Interviewer: A methionine sits in a loop of the target, beside a histidine and close to an exposed strand. That is our site on the TonB C-terminal domain-containing protein from Pedobacter, and we begin with a 63-residue minibinder.

The target sequence is MVMKHLLITTFLACTFFVAAAQDDEKAGRFLANCSWISAESHQRYSSLPDYQGKLMQFAIAVKVNKAGLAEQVLLFDKDQLLDSILREKTATAEIMAEKSAFANVPGSVVVCYVTLQNMHAEPENKARNPDPRIRAQALEKLRPFSTVRIIDPFIIAMGAL

The starting binder is IIYILPIPDKKNKKYKILKFNLDNLTKEKAEEILKQIRKFLKKYGYDEKSFEYVKKQVEKYVK

In silico complex, binder last:
Amino acid sequence: MVMKHLLITTFLACTFFVAAAQDDEKAGRFLANCSWISAESHQRYSSLPDYQGKLMQFAIAVKVNKAGLAEQVLLFDKDQLLDSILREKTATAEIMAEKSAFANVPGSVVVCYVTLQNMHAEPENKARNPDPRIRAQALEKLRPFSTVRIIDPFIIAMGAL
Amino acid sequence: IIYILPIPDKKNKKYKILKFNLDNLTKEKAEEILKQIRKFLKKYGYDEKSFEYVKKQVEKYVK
Repeated sequence: MVMKHLLITTFLACTFFVAAAQDDEKAGRFLANCSWISAESHQRYSSLPDYQGKLMQFAIAVKVNKAGLAEQVLLFDKDQLLDSILREKTATAEIMAEKSAFANVPGSVVVCYVTLQNMHAEPENKARNPDPRIRAQALEKLRPFSTVRIIDPFIIAMGAL
Repeated sequence: IIYILPIPDKKNKKYKILKFNLDNLTKEKAEEILKQIRKFLKKYGYDEKSFEYVKKQVEKYVK
């Protein structure tokens, strides 16, 4: 009895993992294409006294309803300086209006770590190792009954021009 | 991991987004990416100095 339940649970988890990986790519590509940065935002970033060698990071949590539509967007772990750089309201509106990018992850919370990388800095990418606390924060804020999906991070290359 | 290069479109006060992957970048793949970047920059009014600046940044990722 216990061995059967463990085997079934393990098999189901492997199946969901494969499907989740493919579904995550669509959501991740959409989030990366949102209008997070403008010319004004880039100019403000370039004016920061310590942008040389500093990574600026935040996490996106998107609560997806049963219909595969975003119903809530939250940003976590945001550096306070990012308030003046990110077009958060604009990007949130884009996420809330999207019809297809989350269709394959209904009833879940999609979590994505984002780094604004100064292109003059050393090519170090800490965003590859998402902080497990982000998952816990998203679950607590958005609903304990939602499936949390931590998707591949993306990097916004700042200062390249 | 997706790198997002926001390129200002000086004529329209908008950004155009070029996306590329800098993971495990070979010299050959970097040349392909840089060819696309050069074409993109030229389209939006940037000169060869701007391209050389971006090229130096991309080349840091070449193994």

How do they meet?

Designer: The binder's first strand pairs with the target's strand at I155 and A157, while its second helix lies against the target loop holding M119 and H120. Every structure and binding effect here is inferred by computation, not observed.

Interviewer: The first round makes Q57→F in that second helix, where the glutamine rests on the target's M119. What happens?

Designer: The predicted effect is about neutral, and the parent stays. The variant has no reliable pose, so its contacts can't explain the result.

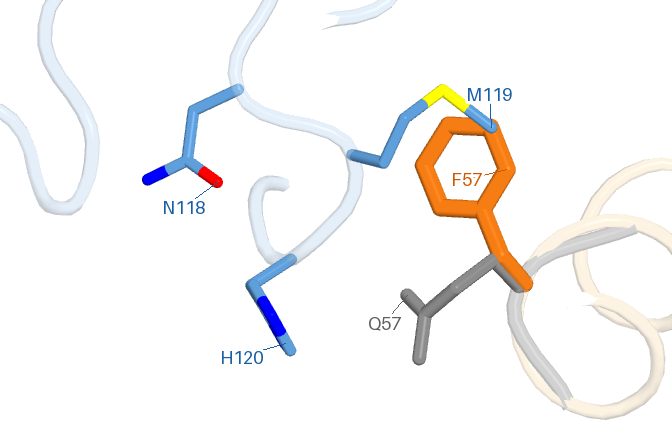
Binder change Q57→F near target N118, M119 and H120, with the old side chain gray, the new one orange and target residues blue. Dashes in these pictures mark polar contacts in a single prediction; some don't hold up in repeat predictions, and the text doesn't count them.

Interviewer: What about Y3→W with Y61→F? The binder's Y3, in the first strand, touches target I155, and Y61, in the second helix, touches target P123.

Designer: The predicted effect is strongly positive, and both changes enter the parent. W3 covers target I155 and A157 and hydrogen-bonds to Q117, while F61 only grazes N125 and I155. The larger ring may cover the strand better, but neither change can take the credit alone.

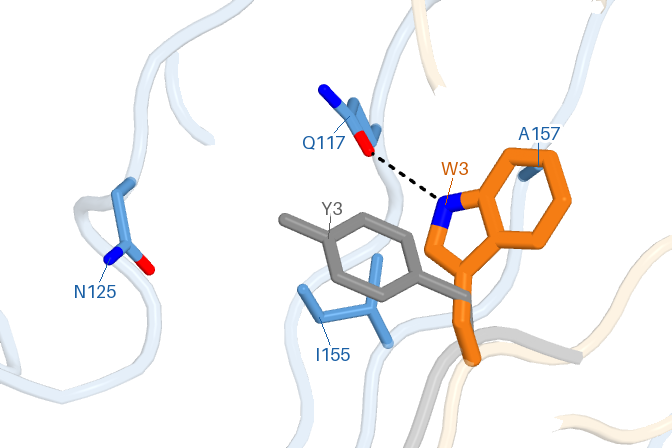
Binder change Y3→W with target Q117, N125, I155 and A157.

Interviewer: Next, P8→N comes with Y15→E. The proline lies against target H42. The tyrosine, in the binder's second strand, touches target S38 and A39 and hydrogen-bonds to the I37 backbone.

Designer: Together they have a large negative predicted effect. No dependable pose emerges. Replacing both rings with polar side chains may sacrifice packing, though their shares can't be separated.

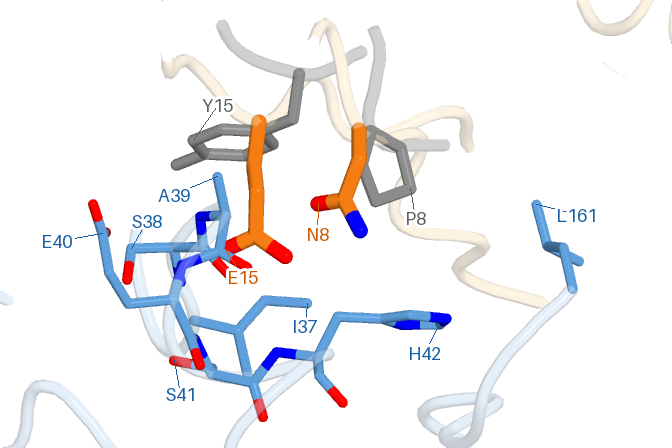
Binder changes P8→N and Y15→E beside target I37 through H42 and L161.

Interviewer: And K19→R? That second-strand lysine touches and hydrogen-bonds to the target's N33.

Designer: It comes out negative in the prediction, so lysine stays. Arginine keeps the charge and makes the same contacts, which leaves the loss unexplained.

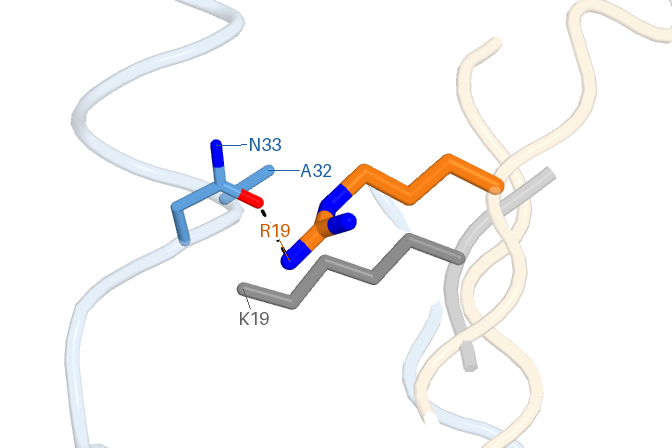
Binder change K19→R beside target A32 and N33.

Interviewer: How does P6→V fare, where the first-strand proline leans on target I37?

Designer: The predicted effect is positive, and V6 joins the parent. Its backbone hydrogen-bonds to target A157 and G159. Unlike proline, valine has a backbone NH to donate and favors strands, so it probably extends the pairing. Binder L5, P8 and L41 also gain packing, although the W3 bond to Q117 and a salt bridge from binder D23 to target R128 disappear.

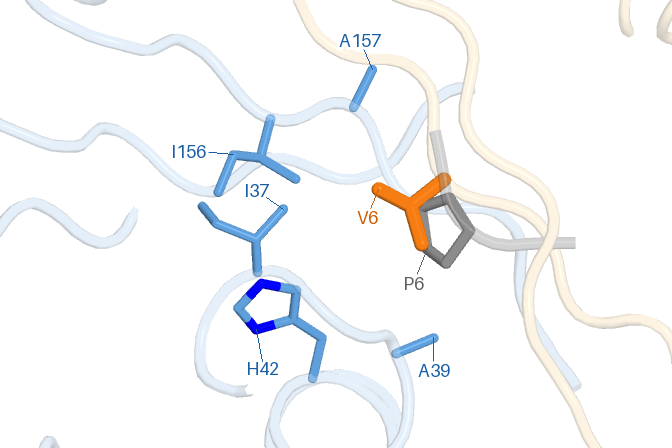
Binder change P6→V among target I37, A39, H42, I156 and A157.

Interviewer: Take I1→W with L41→V. The binder's I1 sits on target P153 and I155, and L41, in its first helix, on M119.

Designer: That pair is strongly negative in the prediction. The pose shifts: W1 reaches target Q117, P123, I155 and A157, V41 just brushes L161, and V6 loses its backbone bond to A157. Either added bulk at the tip or a shorter side chain near M119 could be unsettling the strand.

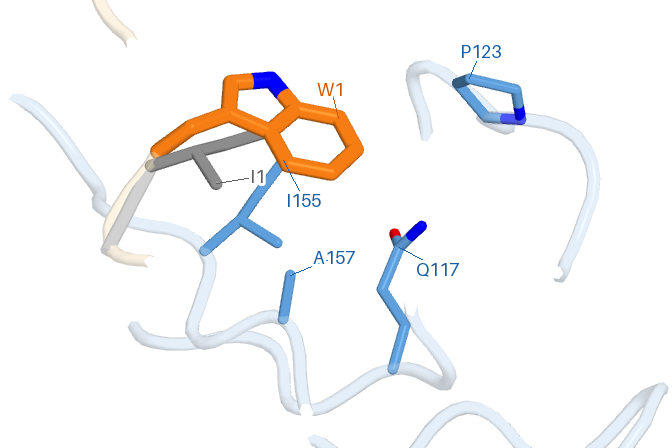
Binder change I1→W with target Q117, P123, I155 and A157.

Interviewer: What follows from F61→E? In the current parent, that phenylalanine contacts target I155.

Designer: A large negative predicted effect. E61 forms a salt bridge with target R128, but binder L5, P8 and K56 lose packing. An exposed charge pair apparently can't replace nonpolar contact with I155.

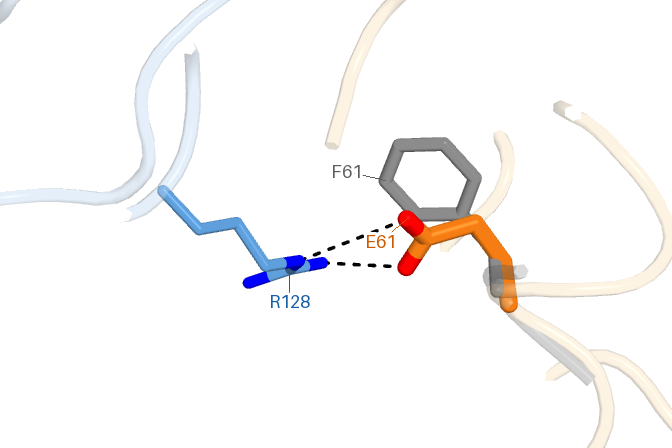
Binder change F61→E with target R128.

Interviewer: Suppose I1→M comes alone, replacing the isoleucine on target P153 and I155.

Designer: The predicted effect is sharply negative. Methionine keeps I155 but loses P153, and packing by binder L5, P8 and L41 goes too. Tryptophan also left P153, so isoleucine's compact, branched shape may be what fits here.

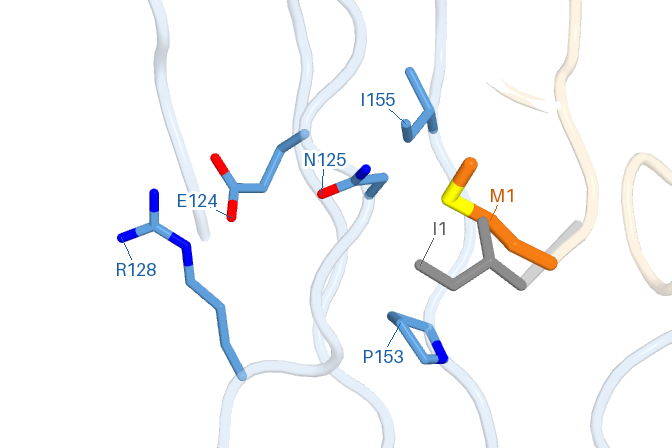
Binder change I1→M near target E124, N125, R128, P153 and I155.

Interviewer: And F61→H, putting a different ring where phenylalanine meets target I155?

Designer: Strongly negative, by the prediction. The pose is too uncertain to read, but histidine and glutamate together suggest that this spot prefers a larger, less polar side chain.

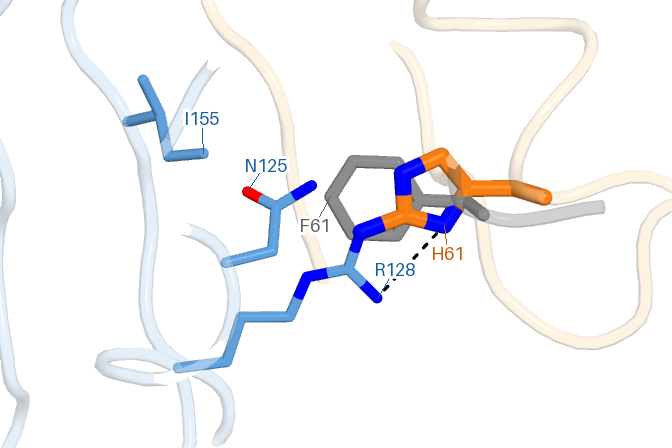
Binder change F61→H near target N125, R128 and I155.

Interviewer: Now Q57→G. In this parent, the glutamine rests on target M119 and hydrogen-bonds to Q117 and the backbone of N118, M119 and A121.

Designer: The predicted effect is large and negative. Glycine scarcely reaches target P123, and the network is gone. It also tends to destabilize helices, which may contribute. Phenylalanine was neutral here, but in an earlier parent without that network.

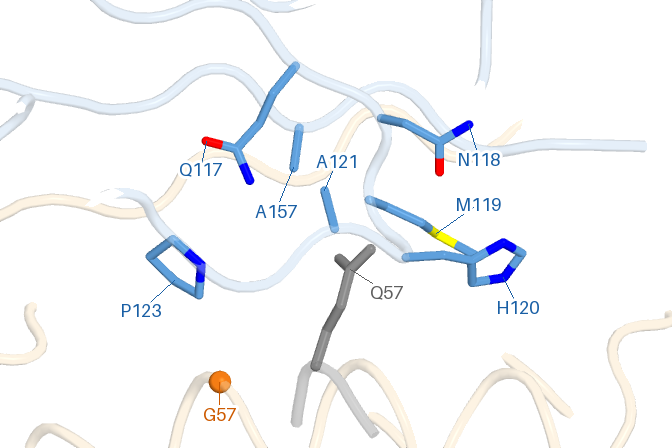
Binder change Q57→G beside target Q117 through A121, P123 and A157.

Interviewer: What does P8→F do? That first-strand proline now touches target A160 and L161.

Designer: Its predicted effect is heavily negative, with no trustworthy pose. Since the variant with asparagine also fared poorly, proline's rigid backbone may matter, though that variant carried another change.

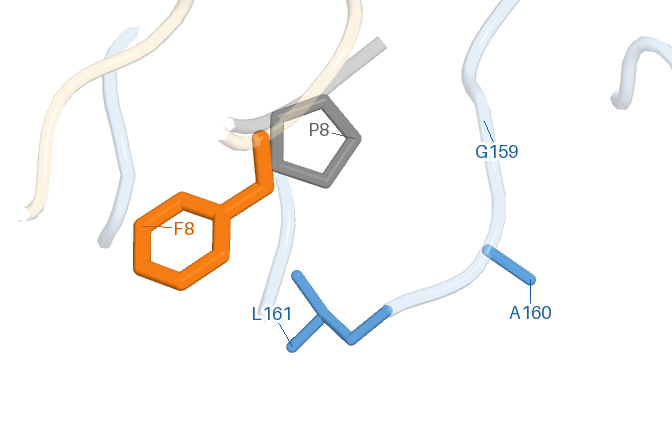
Binder change P8→F beside target G159, A160 and L161.

Interviewer: Consider S50→R in the second helix, where serine touches and hydrogen-bonds to target H120.

Designer: The prediction gives a large negative effect. Arginine instead contacts target L161 and bonds to its backbone, while binder L5, P8 and L41 lose packing. It is probably too long for the place beside H120.

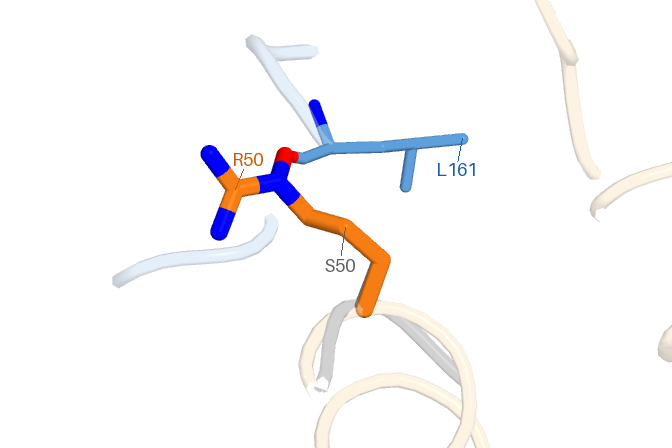
Binder change S50→R with target L161.

Interviewer: How about Y15→H, where the tyrosine lies across target S38 and A39?

Designer: Negative is the predicted effect here. Histidine keeps S38 but loses A39, so the smaller ring seems to cover too little of that patch.

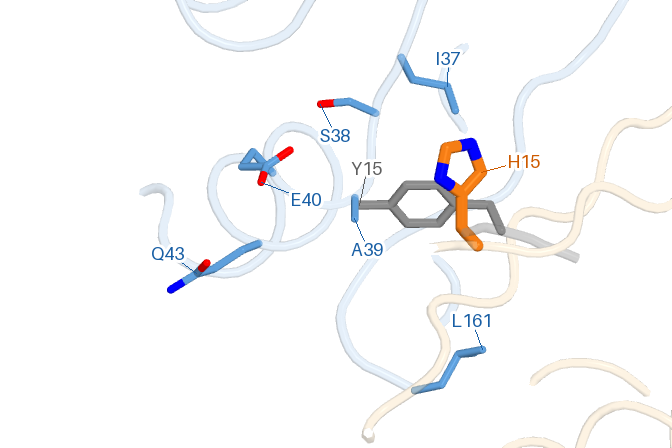
Binder change Y15→H near target I37 through E40, Q43 and L161.

Interviewer: Y53→F removes a hydroxyl from the second-helix tyrosine resting on target H120. What comes of that?

Designer: A strongly negative predicted effect. The ring still meets H120, yet binder L5, P8 and L41 lose contacts. A polar group may be useful here, but the local contacts don't explain so large a drop.

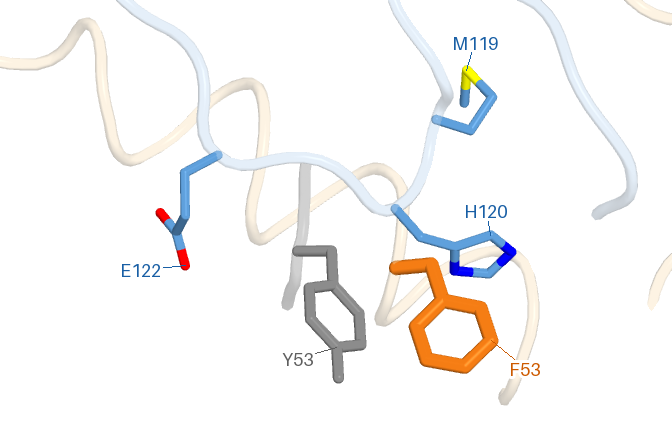
Binder change Y53→F beside target M119, H120 and E122.

Interviewer: And W3→M, replacing the ring over target I155 and A157?

Designer: The predicted effect is very negative. Methionine reaches only I155, binder L5 leaves M119 and A157, and Q57 loses its bond to N118. The broad ring likely supports its neighbors, and this shows tryptophan's value against methionine without any accompanying change.

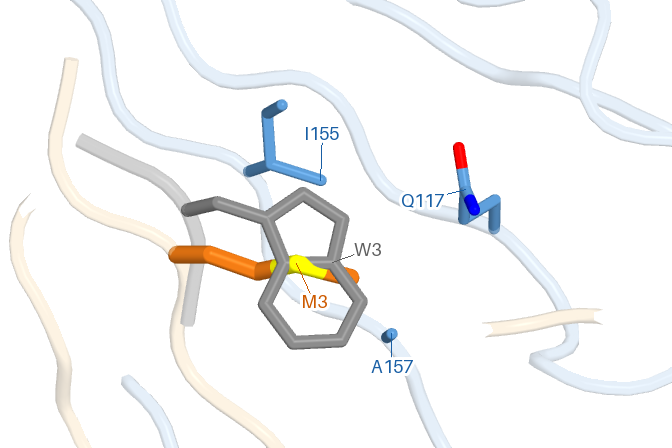
Binder change W3→M with target Q117, I155 and A157.

Interviewer: Then there is Y53→D, at the tyrosine that lies against target H120.

Designer: The predicted effect is positive, and D53 enters the parent. Aspartate both touches and hydrogen-bonds to H120, while binder S50 gives up its own bond there. Binder I2 and V6 gain contact with target R29 and M158, respectively. Given the phenylalanine result, polarity seems to matter more here than a ring.

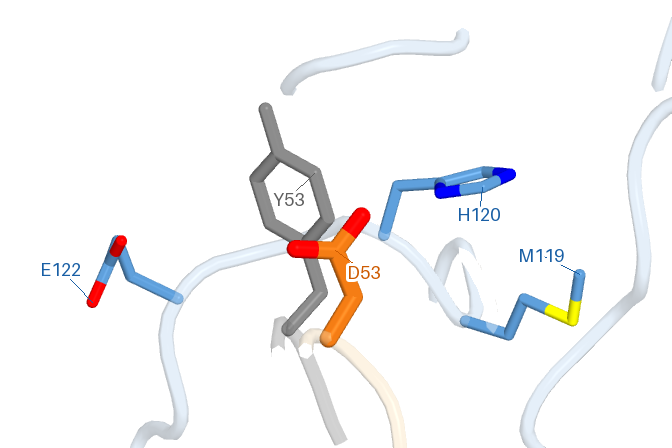
Binder change Y53→D beside target M119, H120 and E122.

Interviewer: Which design comes out best overall?

Designer: The one carrying Y3→W, P6→V, Y53→D and Y61→F. Its predicted effect relative to the start is strongly positive, and its modelled interface is confident.

Its sequence is IIWILVIPDKKNKKYKILKFNLDNLTKEKAEEILKQIRKFLKKYGYDEKSFEDVKKQVEKFVK

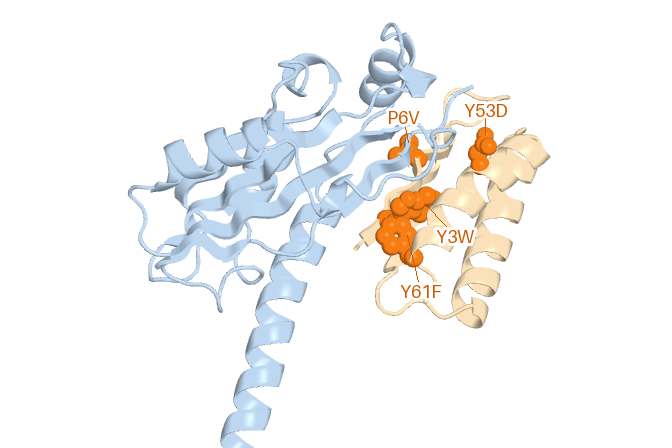
The final complex, with the target pale blue, the binder pale orange and side chains that differ from the start as orange spheres.

Interviewer: So what does this target want from a binder?

Designer: The predictions favor a strand whose backbone, at binder I2, I4 and V6, pairs with target I155, A157 and G159. Along it they favor branched isoleucine at position 1, a broad ring at 3, valine over proline at 6, and proline at 8. On the second strand, they prefer tyrosine at 15 and lysine at 19.

At the target's loop, they favor nonpolar packing on M119 from binder L5, L41, Y46 and V54, glutamine at 57 to bond with the loop backbone, a small residue at 50, and aspartate at 53 for H120.

They argue against polar replacements for F61, even though it makes no clear contact in the final model, and against glycine at 57 or bulk at 8 and 50. Above all, they disfavor gaining an isolated salt bridge or hydrogen bond at the cost of packing along the paired strand.